# Mutating a nanobody against a Bacteroidota ferredoxin domain

The target is a (2Fe-2S) ferredoxin domain-containing protein from Bacteroidota.

Target sequence: MEKINVKICVGTMCYVMGGAELRDVIESLPQNILEHLNVSYSPCLGCGKGEQAPPFIEVNGKRIAGVSKNSLIQIVKEEVRNVI

Starting nanobody, numbered sequentially along the chain: QVQLVESGGGLVQAGGSLRLSCAVSGRTSSYSAMGWFRQAPGKEREFVATIRSSDGRTLYADSVKGRFTISRDTAKNMVFLQMNSLKIEDTALYYCAVDEFYVELTAYDPEGYDYWGQGTQVTVSS

Here is the predicted structure of the unmutated complex.
Amino acid sequence: MEKINVKICVGTMCYVMGGAELRDVIESLPQNILEHLNVSYSPCLGCGKGEQAPPFIEVNGKRIAGVSKNSLIQIVKEEVRNVI
Amino acid sequence: QVQLVESGGGLVQAGGSLRLSCAVSGRTSSYSAMGWFRQAPGKEREFVATIRSSDGRTLYADSVKGRFTISRDTAKNMVFLQMNSLKIEDTALYYCAVDEFYVELTAYDPEGYDYWGQGTQVTVSS
């Protein structure tokens, strides 16, 4: 089974706009989600580019802006559903 | 296709009891999160109770603690809600909801569940 690459922006702008919560959320997910993920953290996922609001994540290289606690969980759940 | 069928609703006097049942059928046979939500007329859907299938860990809304008990039969993909000491304010359409993943942070949130039943009406009279 291919693992899903999830990169979470932990740069200062992302962190203060809610990104700290995303780190806590991803690390608290149940094992039947976590076993399918390769989680990493980046100091910059395009912060300051364009008009998109932080916090940012990347899922298999695809950048997603304005990620909340709930949307992170939904994004990850859907990706895992597609591979199981 | 996943189907959830609630049953056990009805009319009951205040102080009475009802037991709701929900049978889950479909492609996937394992649901880690199973719960009950309710919606009164003119109100948003609210959390009632949830249970994690693997170990039976439960979470209850404060308004129902001590009166309602959620339980499950993992082998049959069923979830139950025993409702005791019913009050008029418990009147609502009760929904069964399940999800493949139990995420504690969203276990009380309707958005944490992908699969929903059509509901069973509970009406508590004075």

All structures and outcomes here are computed, and none has been confirmed by experiment.

## 1. Y108R

Tyr108, in the binder's CDR3 loop, makes no steady contact with the target. When Y108R is applied, binding is predicted to weaken. The candidate has no reliable pose, and the starting contacts do not explain why.

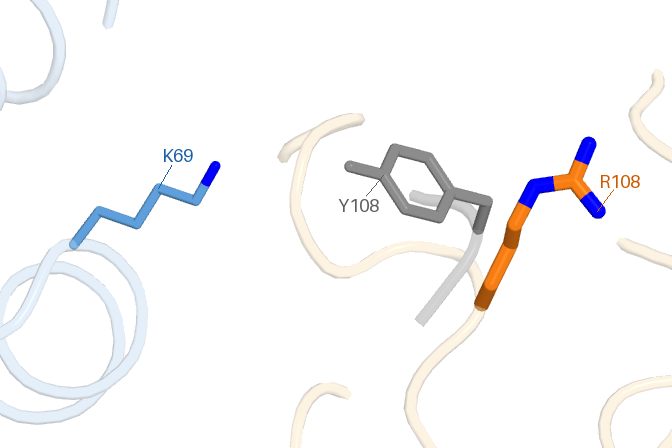
Y108R beside target Lys69, with the old side chain gray, the new one orange and target residues blue. Dashes in these pictures mark polar contacts in a single prediction; some don't hold up in repeat predictions, and the text doesn't count them.

## 2. T106S

Thr106 in CDR3 grazes target Asn70 and Ile73. The predicted verdict on T106S is worse binding, with no dependable pose. Serine lacks threonine's methyl group, so even this light nonpolar contact may matter.

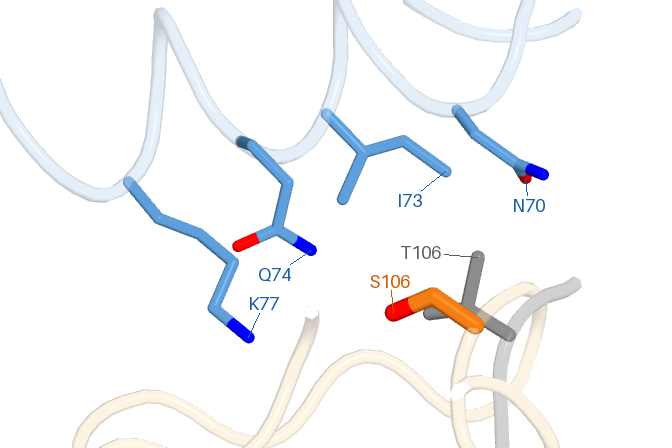
T106S with target Asn70, Ile73, Gln74 and Lys77.

## 3. G112A

The backbone of CDR3 Gly112 hydrogen-bonds to target Lys77. G112A appears detrimental to predicted binding, and the placement becomes uncertain. An added methyl may crowd this spot or restrict the loop's shape.

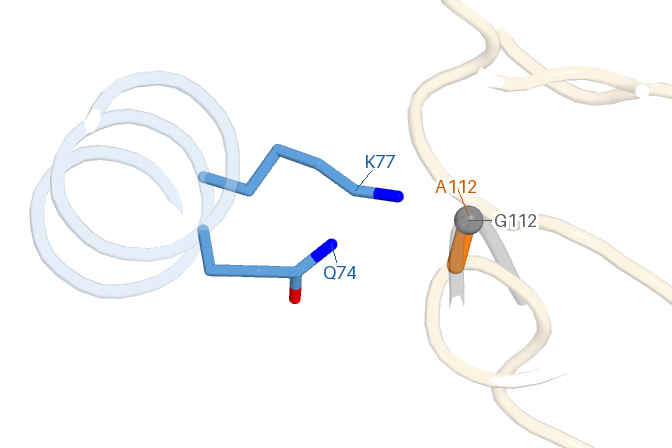
G112A with target Gln74 and Lys77.

## 4. E100Y + V103L

In CDR3, Glu100 forms a salt bridge with target Arg81, while Val103 rests against target Leu29, Pro30 and Ile73. Predicted affinity falls far below that of the current lead, still the starting design. No trustworthy pose emerges, and either the lost charge or the larger leucine could be responsible.

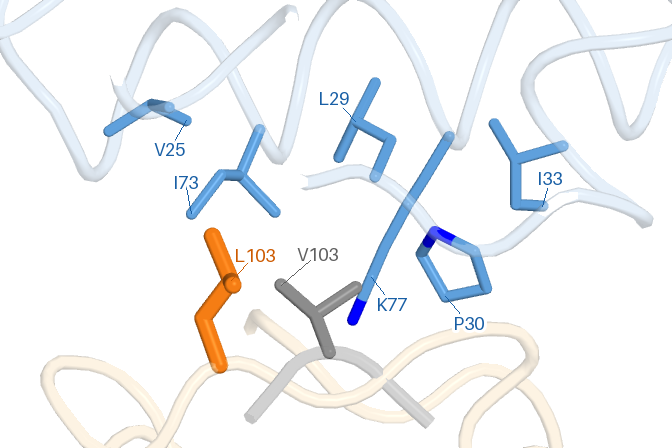
V103L with target residues including Leu29, Pro30 and Ile73.

## 5. D99Q + T106I + Y108I

CDR3 Asp99 forms salt bridges with target Lys77 and Arg81. Thr106 brushes the target, and Tyr108 has no steady partner. Swapping in these mutations is expected to leave a much weaker binder, with no settled pose. Neutral glutamine cannot keep the salt bridges, although the isoleucines may share the blame.

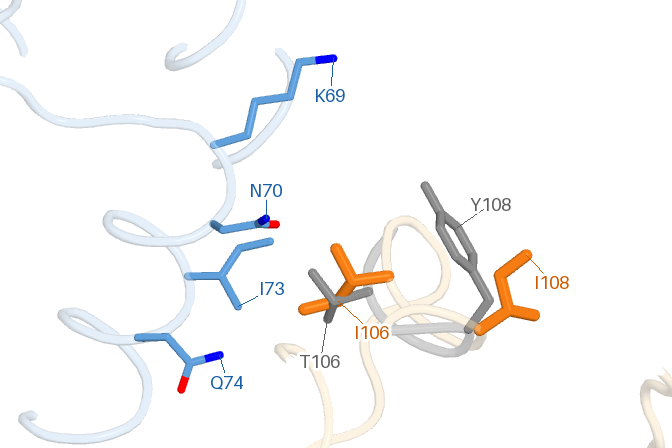
T106I + Y108I with target Lys69, Asn70, Ile73 and Gln74.

## 6. Y102H + T106S + D114E

In CDR3, Tyr102 skims target Pro30, and Thr106 skims Asn70 and Ile73. Binder Asp114 packs and pairs with target Arg81, close to the like-charged Glu78. With these changes, modelled binding ends up far worse, and the pose is unreliable. T106S is unfavorable alone, and the larger drop suggests a further cost from at least one companion.

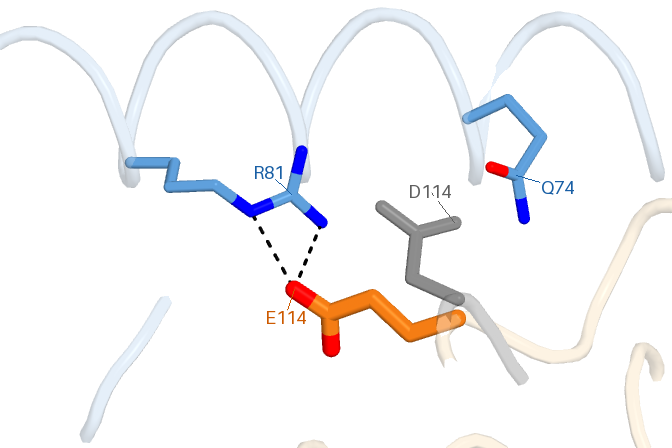
D114E with target Gln74 and Arg81.

## 7. D99Y + L105V + T106S

Binder Asp99 pairs with target Lys77 and Arg81, CDR3 Leu105 leans on target Ile73, and binder Thr106 lightly touches the same helix. With this trio applied, predicted binding weakens sharply and no clear pose remains. Removing a charge while trimming two side chains plausibly costs both attraction and packing.

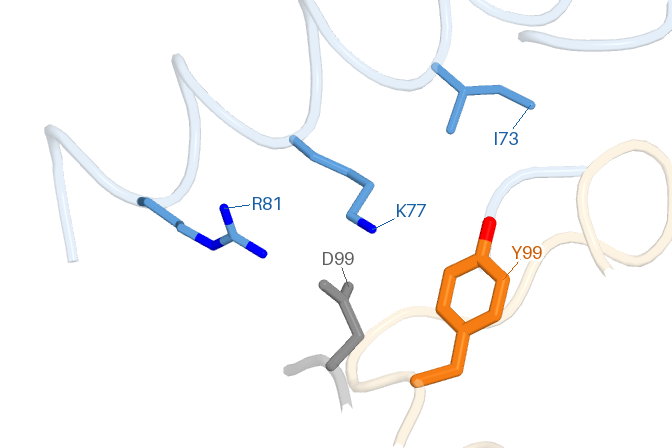
D99Y with target Ile73, Lys77 and Arg81.

## 8. Y31R + M34T

Tyr31 and Met34 lie in the binder's CDR1, and neither touches the target consistently. The computed verdict is much worse binding, without a credible pose. No lost contact accounts for this.

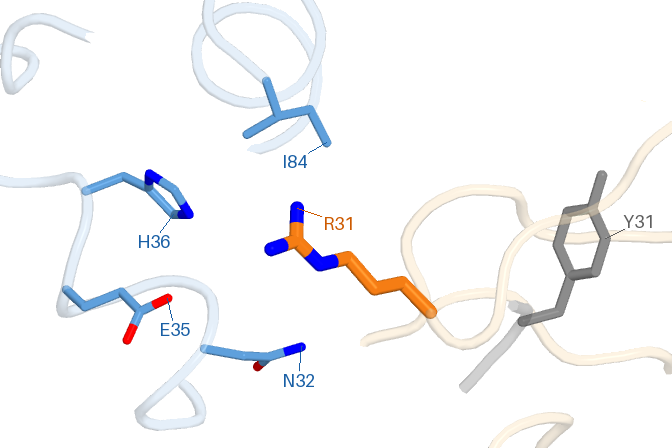
Y31R with target Asn32, Glu35, His36 and Ile84.

## 9. D99N + Y108E + D109S

Binder Asp99 bridges to target Lys77 and Arg81, Tyr108 has no steady contact, and CDR3 Asp109 hydrogen-bonds to target Asn70. The combination appears detrimental to predicted binding and leaves the placement unresolved. Asparagine keeps aspartate's shape without its charge, which may matter beside two basic residues, but the mutations cannot be separated. The starting design remains the current lead.

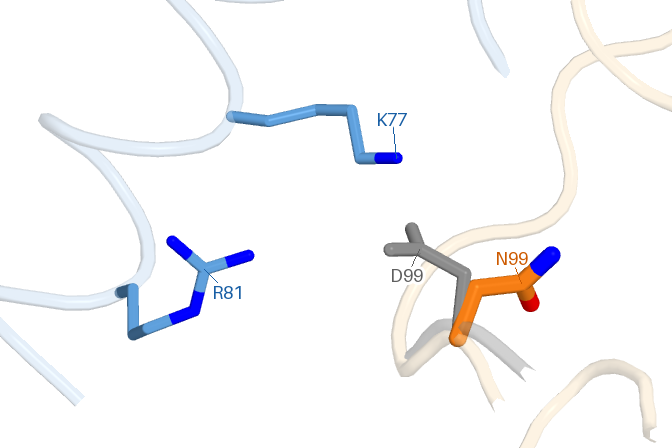
D99N with target Lys77 and Arg81.

## 10. L105M

Binder Leu105 sits against target Ile73. With L105M, predicted affinity improves on the current lead, and this candidate replaces it.

Met105 reaches target Lys69 as well as Ile73. New hydrogen bonds join binder Tyr108 to target Asn70, binder Asp109 to target Gln74, and the binder's Gly112 backbone to target Arg81. The gain may come from the whole loop settling differently.

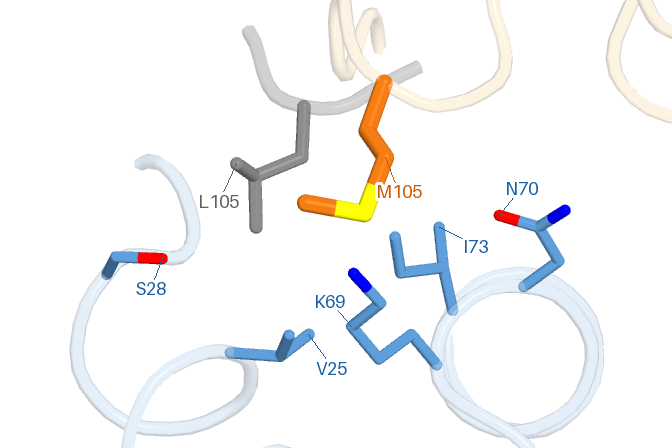
L105M with target residues including Lys69, Asn70 and Ile73.

## 11. F101Q

In the current lead, CDR3 Phe101 lies against target Asn32, Ile33, Lys77, Val80, Arg81 and Ile84, with a backbone hydrogen bond to Lys77. Swapping in F101Q is expected to give a weaker binder.

Gln101 keeps that bond and the packing with Ile33, Lys77 and Val80, but loses the rest. Binder Tyr31 also leaves target Pro30, Gln31 and Asn32. In this background, the reduced coverage probably explains the decline.

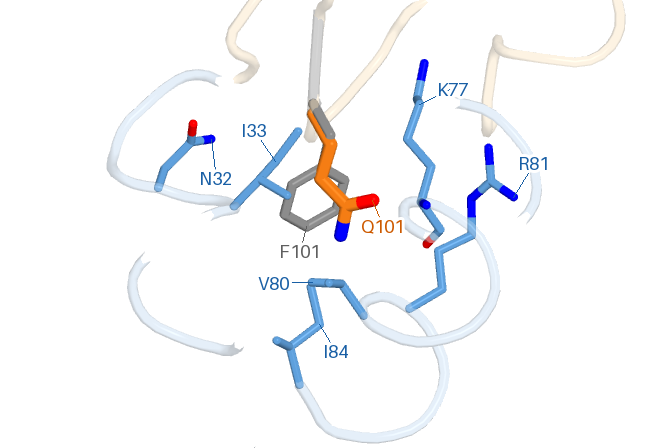
F101Q with target Asn32, Ile33, Lys77, Val80, Arg81 and Ile84.

## 12. F101N + M105Y

Binder Phe101 covers the patch around target Ile33 and Val80, while Met105 contacts target Lys69 and Ile73. With this pair, modelled binding ends up far worse, and no convincing pose is found. Asparagine may be too short for its patch, or tyrosine too bulky for its own.

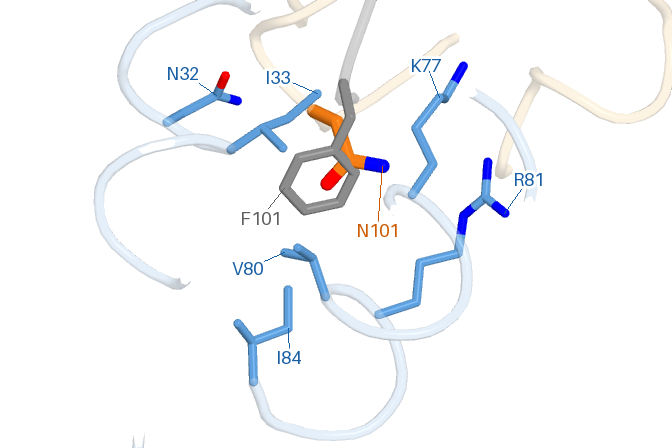
F101N laid onto the earlier pose, with target residues including Ile33, Lys77 and Val80.

## 13. M34T + M105L + E111K

Binder Met34 has no steady contact, Met105 meets target Lys69 and Ile73, and CDR3 Glu111 only grazes target Gln74 and Arg81. When these mutations are applied, binding is predicted to strengthen, and all three enter the current lead.

The restored Leu105 touches both Lys69 and Ile73, Thr34 stays out of contact, and Lys111 remains peripheral. These contacts do not explain the gain. They do show that methionine is not required to reach Lys69.

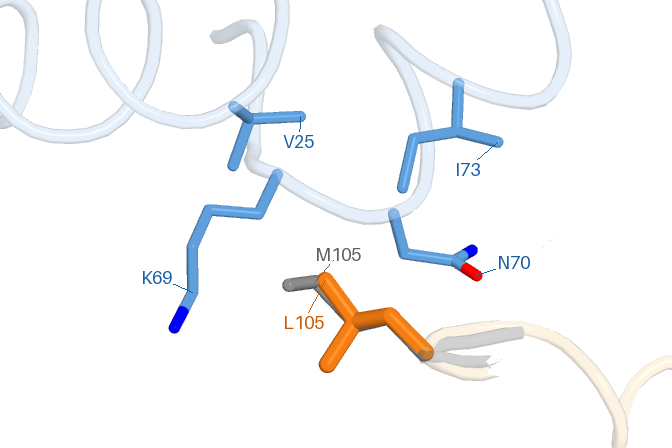
M105L with target Val25, Lys69, Asn70 and Ile73.

## 14. F101Q + T106V

Binder Phe101 still spans its broad patch around target Ile33 and Val80, and Thr106 now packs against target Asn70 and Ile73. The predicted verdict is improved binding, so this becomes the current lead.

Gln101 covers only Ile33, Lys77 and Val80, but adds a hydrogen bond to the Lys77 backbone. Val106 extends its packing to target Gln74. Binder Leu105 loses target Lys69, and backbone bonds from binder Glu100 to target Asn32 and from binder Gly112 to target Arg81 disappear.

Valine replaces threonine's hydroxyl with a methyl, which should suit Ile73. Since F101Q alone is unfavorable in candidate 11, valine is a tempting explanation, but the background differs and T106V is never tested alone.

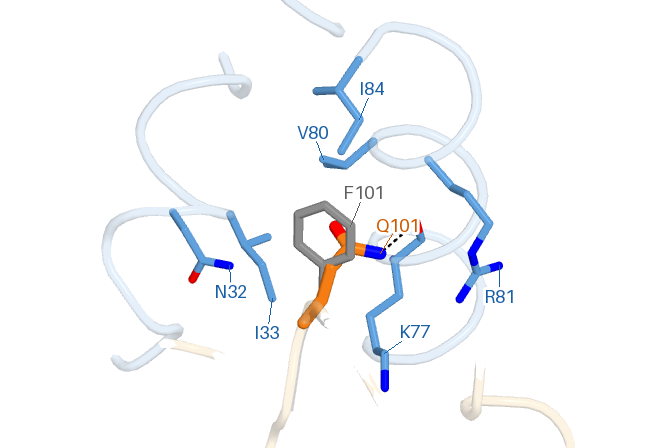
F101Q with target Asn32, Ile33, Lys77, Val80, Arg81 and Ile84.

## 15. Q101E + G112S

Binder Gln101 contacts target Ile33, Lys77 and Val80, and the Gly112 backbone bonds to target Lys77. Q101E + G112S appears strongly detrimental to predicted binding.

Glu101 gains a salt bridge with target Arg81, but packs only against Ile33 and loses the added bond to the Lys77 backbone. Ser112 trades Lys77 for hydrogen bonds to target Gln74 and Arg81. The new polar contacts seem unable to repay the lost grip around Lys77 and Val80.

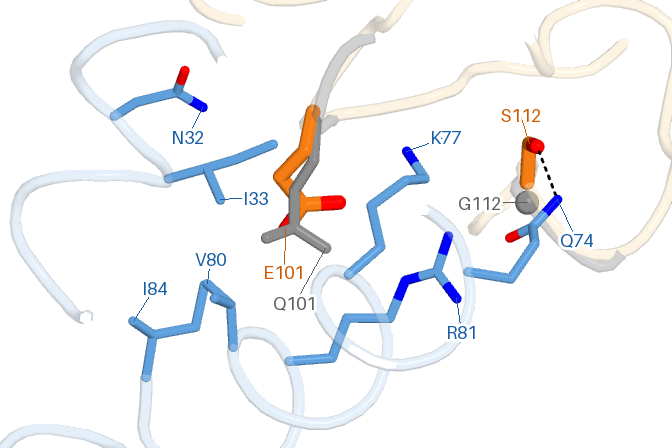
Q101E + G112S with target residues including Ile33, Gln74, Lys77 and Arg81.

## 16. V103F + V106F + Y108R

Binder Val103 nestles against target Leu29, Pro30 and Ile73, and Val106 against target Asn70, Ile73 and Gln74. Binder Tyr108 hydrogen-bonds to Asn70. Predicted affinity drops far below the current lead's, with no reliable pose. Two rings may overfill sites that suit valine, and Y108R is already unfavorable alone in the starting design.

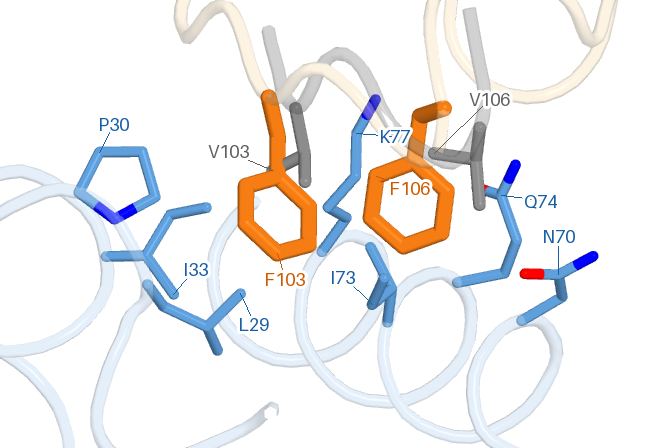
V103F + V106F laid onto the earlier pose, with target residues including Leu29, Pro30, Asn70 and Ile73.

## 17. Q101A

Binder Gln101 packs against target Ile33, Lys77 and Val80 and hydrogen-bonds to Lys77. Swapping in Q101A is expected to leave a much weaker binder. Ala101 retains only its backbone bond to Lys77, so this single change suggests that the side chain does substantial work.

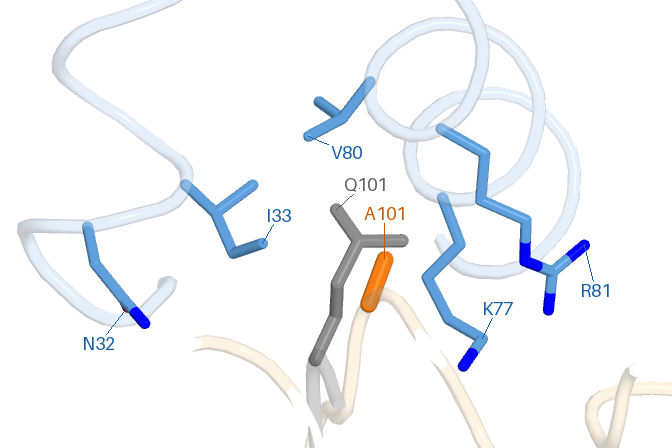
Q101A with target Asn32, Ile33, Lys77, Val80 and Arg81.

## 18. Q101F + G112A

Binder Gln101 and Gly112 both hydrogen-bond to target Lys77, and Gln101 also touches Ile33 and Val80. With this pair, modelled binding ends up worse.

Phe101 recovers its broad patch, the Ala112 backbone bonds to target Lys77 and Arg81, and binder Leu105 regains target Lys69. More contacts evidently do not guarantee a better prediction. The cost may lie with G112A, unfavorable alone earlier, or with the loss of glutamine's hydrogen bond.

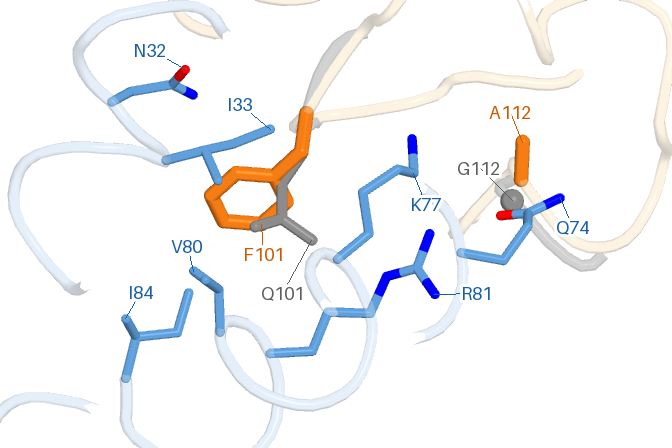
Q101F + G112A with target residues including Ile33, Lys77, Val80 and Arg81.

## 19. V106H

Binder Val106 sits against target Asn70, Ile73 and Gln74. When V106H is applied, predicted binding weakens sharply and the pose becomes uncertain. Histidine is larger and more polar, and probably fits poorly against this helix.

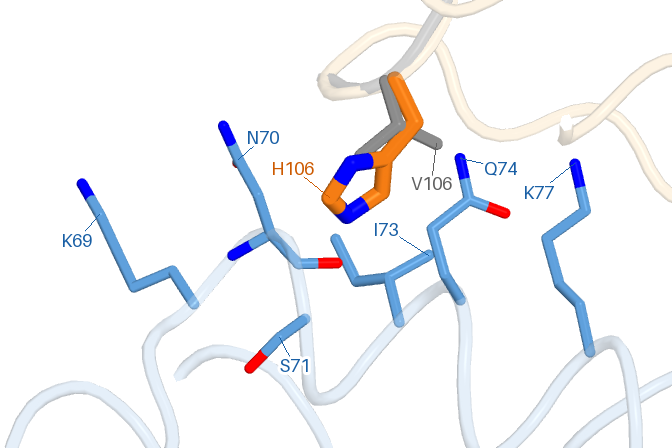
V106H laid onto the earlier pose, with target residues including Asn70, Ile73 and Gln74.

## The final design and what the target wants

The best design is candidate 14, which carries M34T, F101Q, T106V and E111K. It is predicted to bind far better than the start, with moderate confidence in the modelled interface.

Final sequence: QVQLVESGGGLVQAGGSLRLSCAVSGRTSSYSATGWFRQAPGKEREFVATIRSSDGRTLYADSVKGRFTISRDTAKNMVFLQMNSLKIEDTALYYCAVDEQYVELVAYDPKGYDYWGQGTQVTVSS

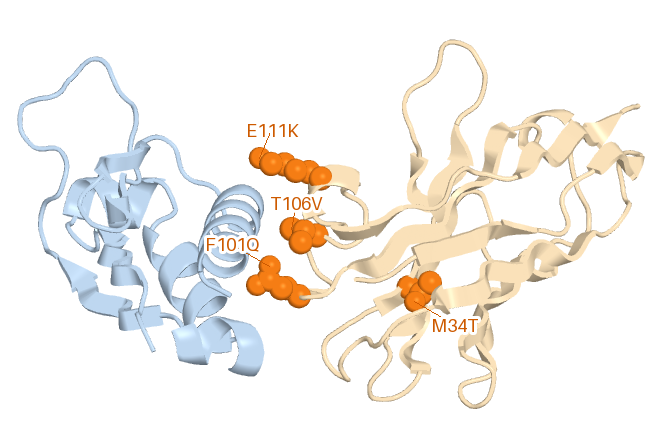
The final complex, with the target pale blue, the binder pale orange and side chains that differ from the start as orange spheres.

The predictions favor a CDR3 laid along the target helix from Asn70 to Arg81. Around target Ile73 they favor modest nonpolar side chains: binder Val103, which also reaches the Leu29 and Pro30 loop, Leu105 (or methionine) and Val106. Binder position 101 needs enough length to cover target Ile33, Lys77 and Val80. Glutamine does this in the final design, although phenylalanine is preferred in an earlier background.

Polar contacts surround this core. Binder Asp99 and Asp114 pair with target Lys77 and Arg81, respectively, and binder Tyr108 and Asp109 hydrogen-bond to target Asn70 and Gln74. The binder's Gly112 backbone holds Lys77, while Tyr31 in CDR1 rests on target Pro30 and Asn32.

Single mutations argue against alanine at binder position 101, serine or histidine at 106, arginine at 108 and alanine at 112. Less directly, since the evidence comes from combinations, the predictions also discourage neutralizing Asp99 or enlarging Val103.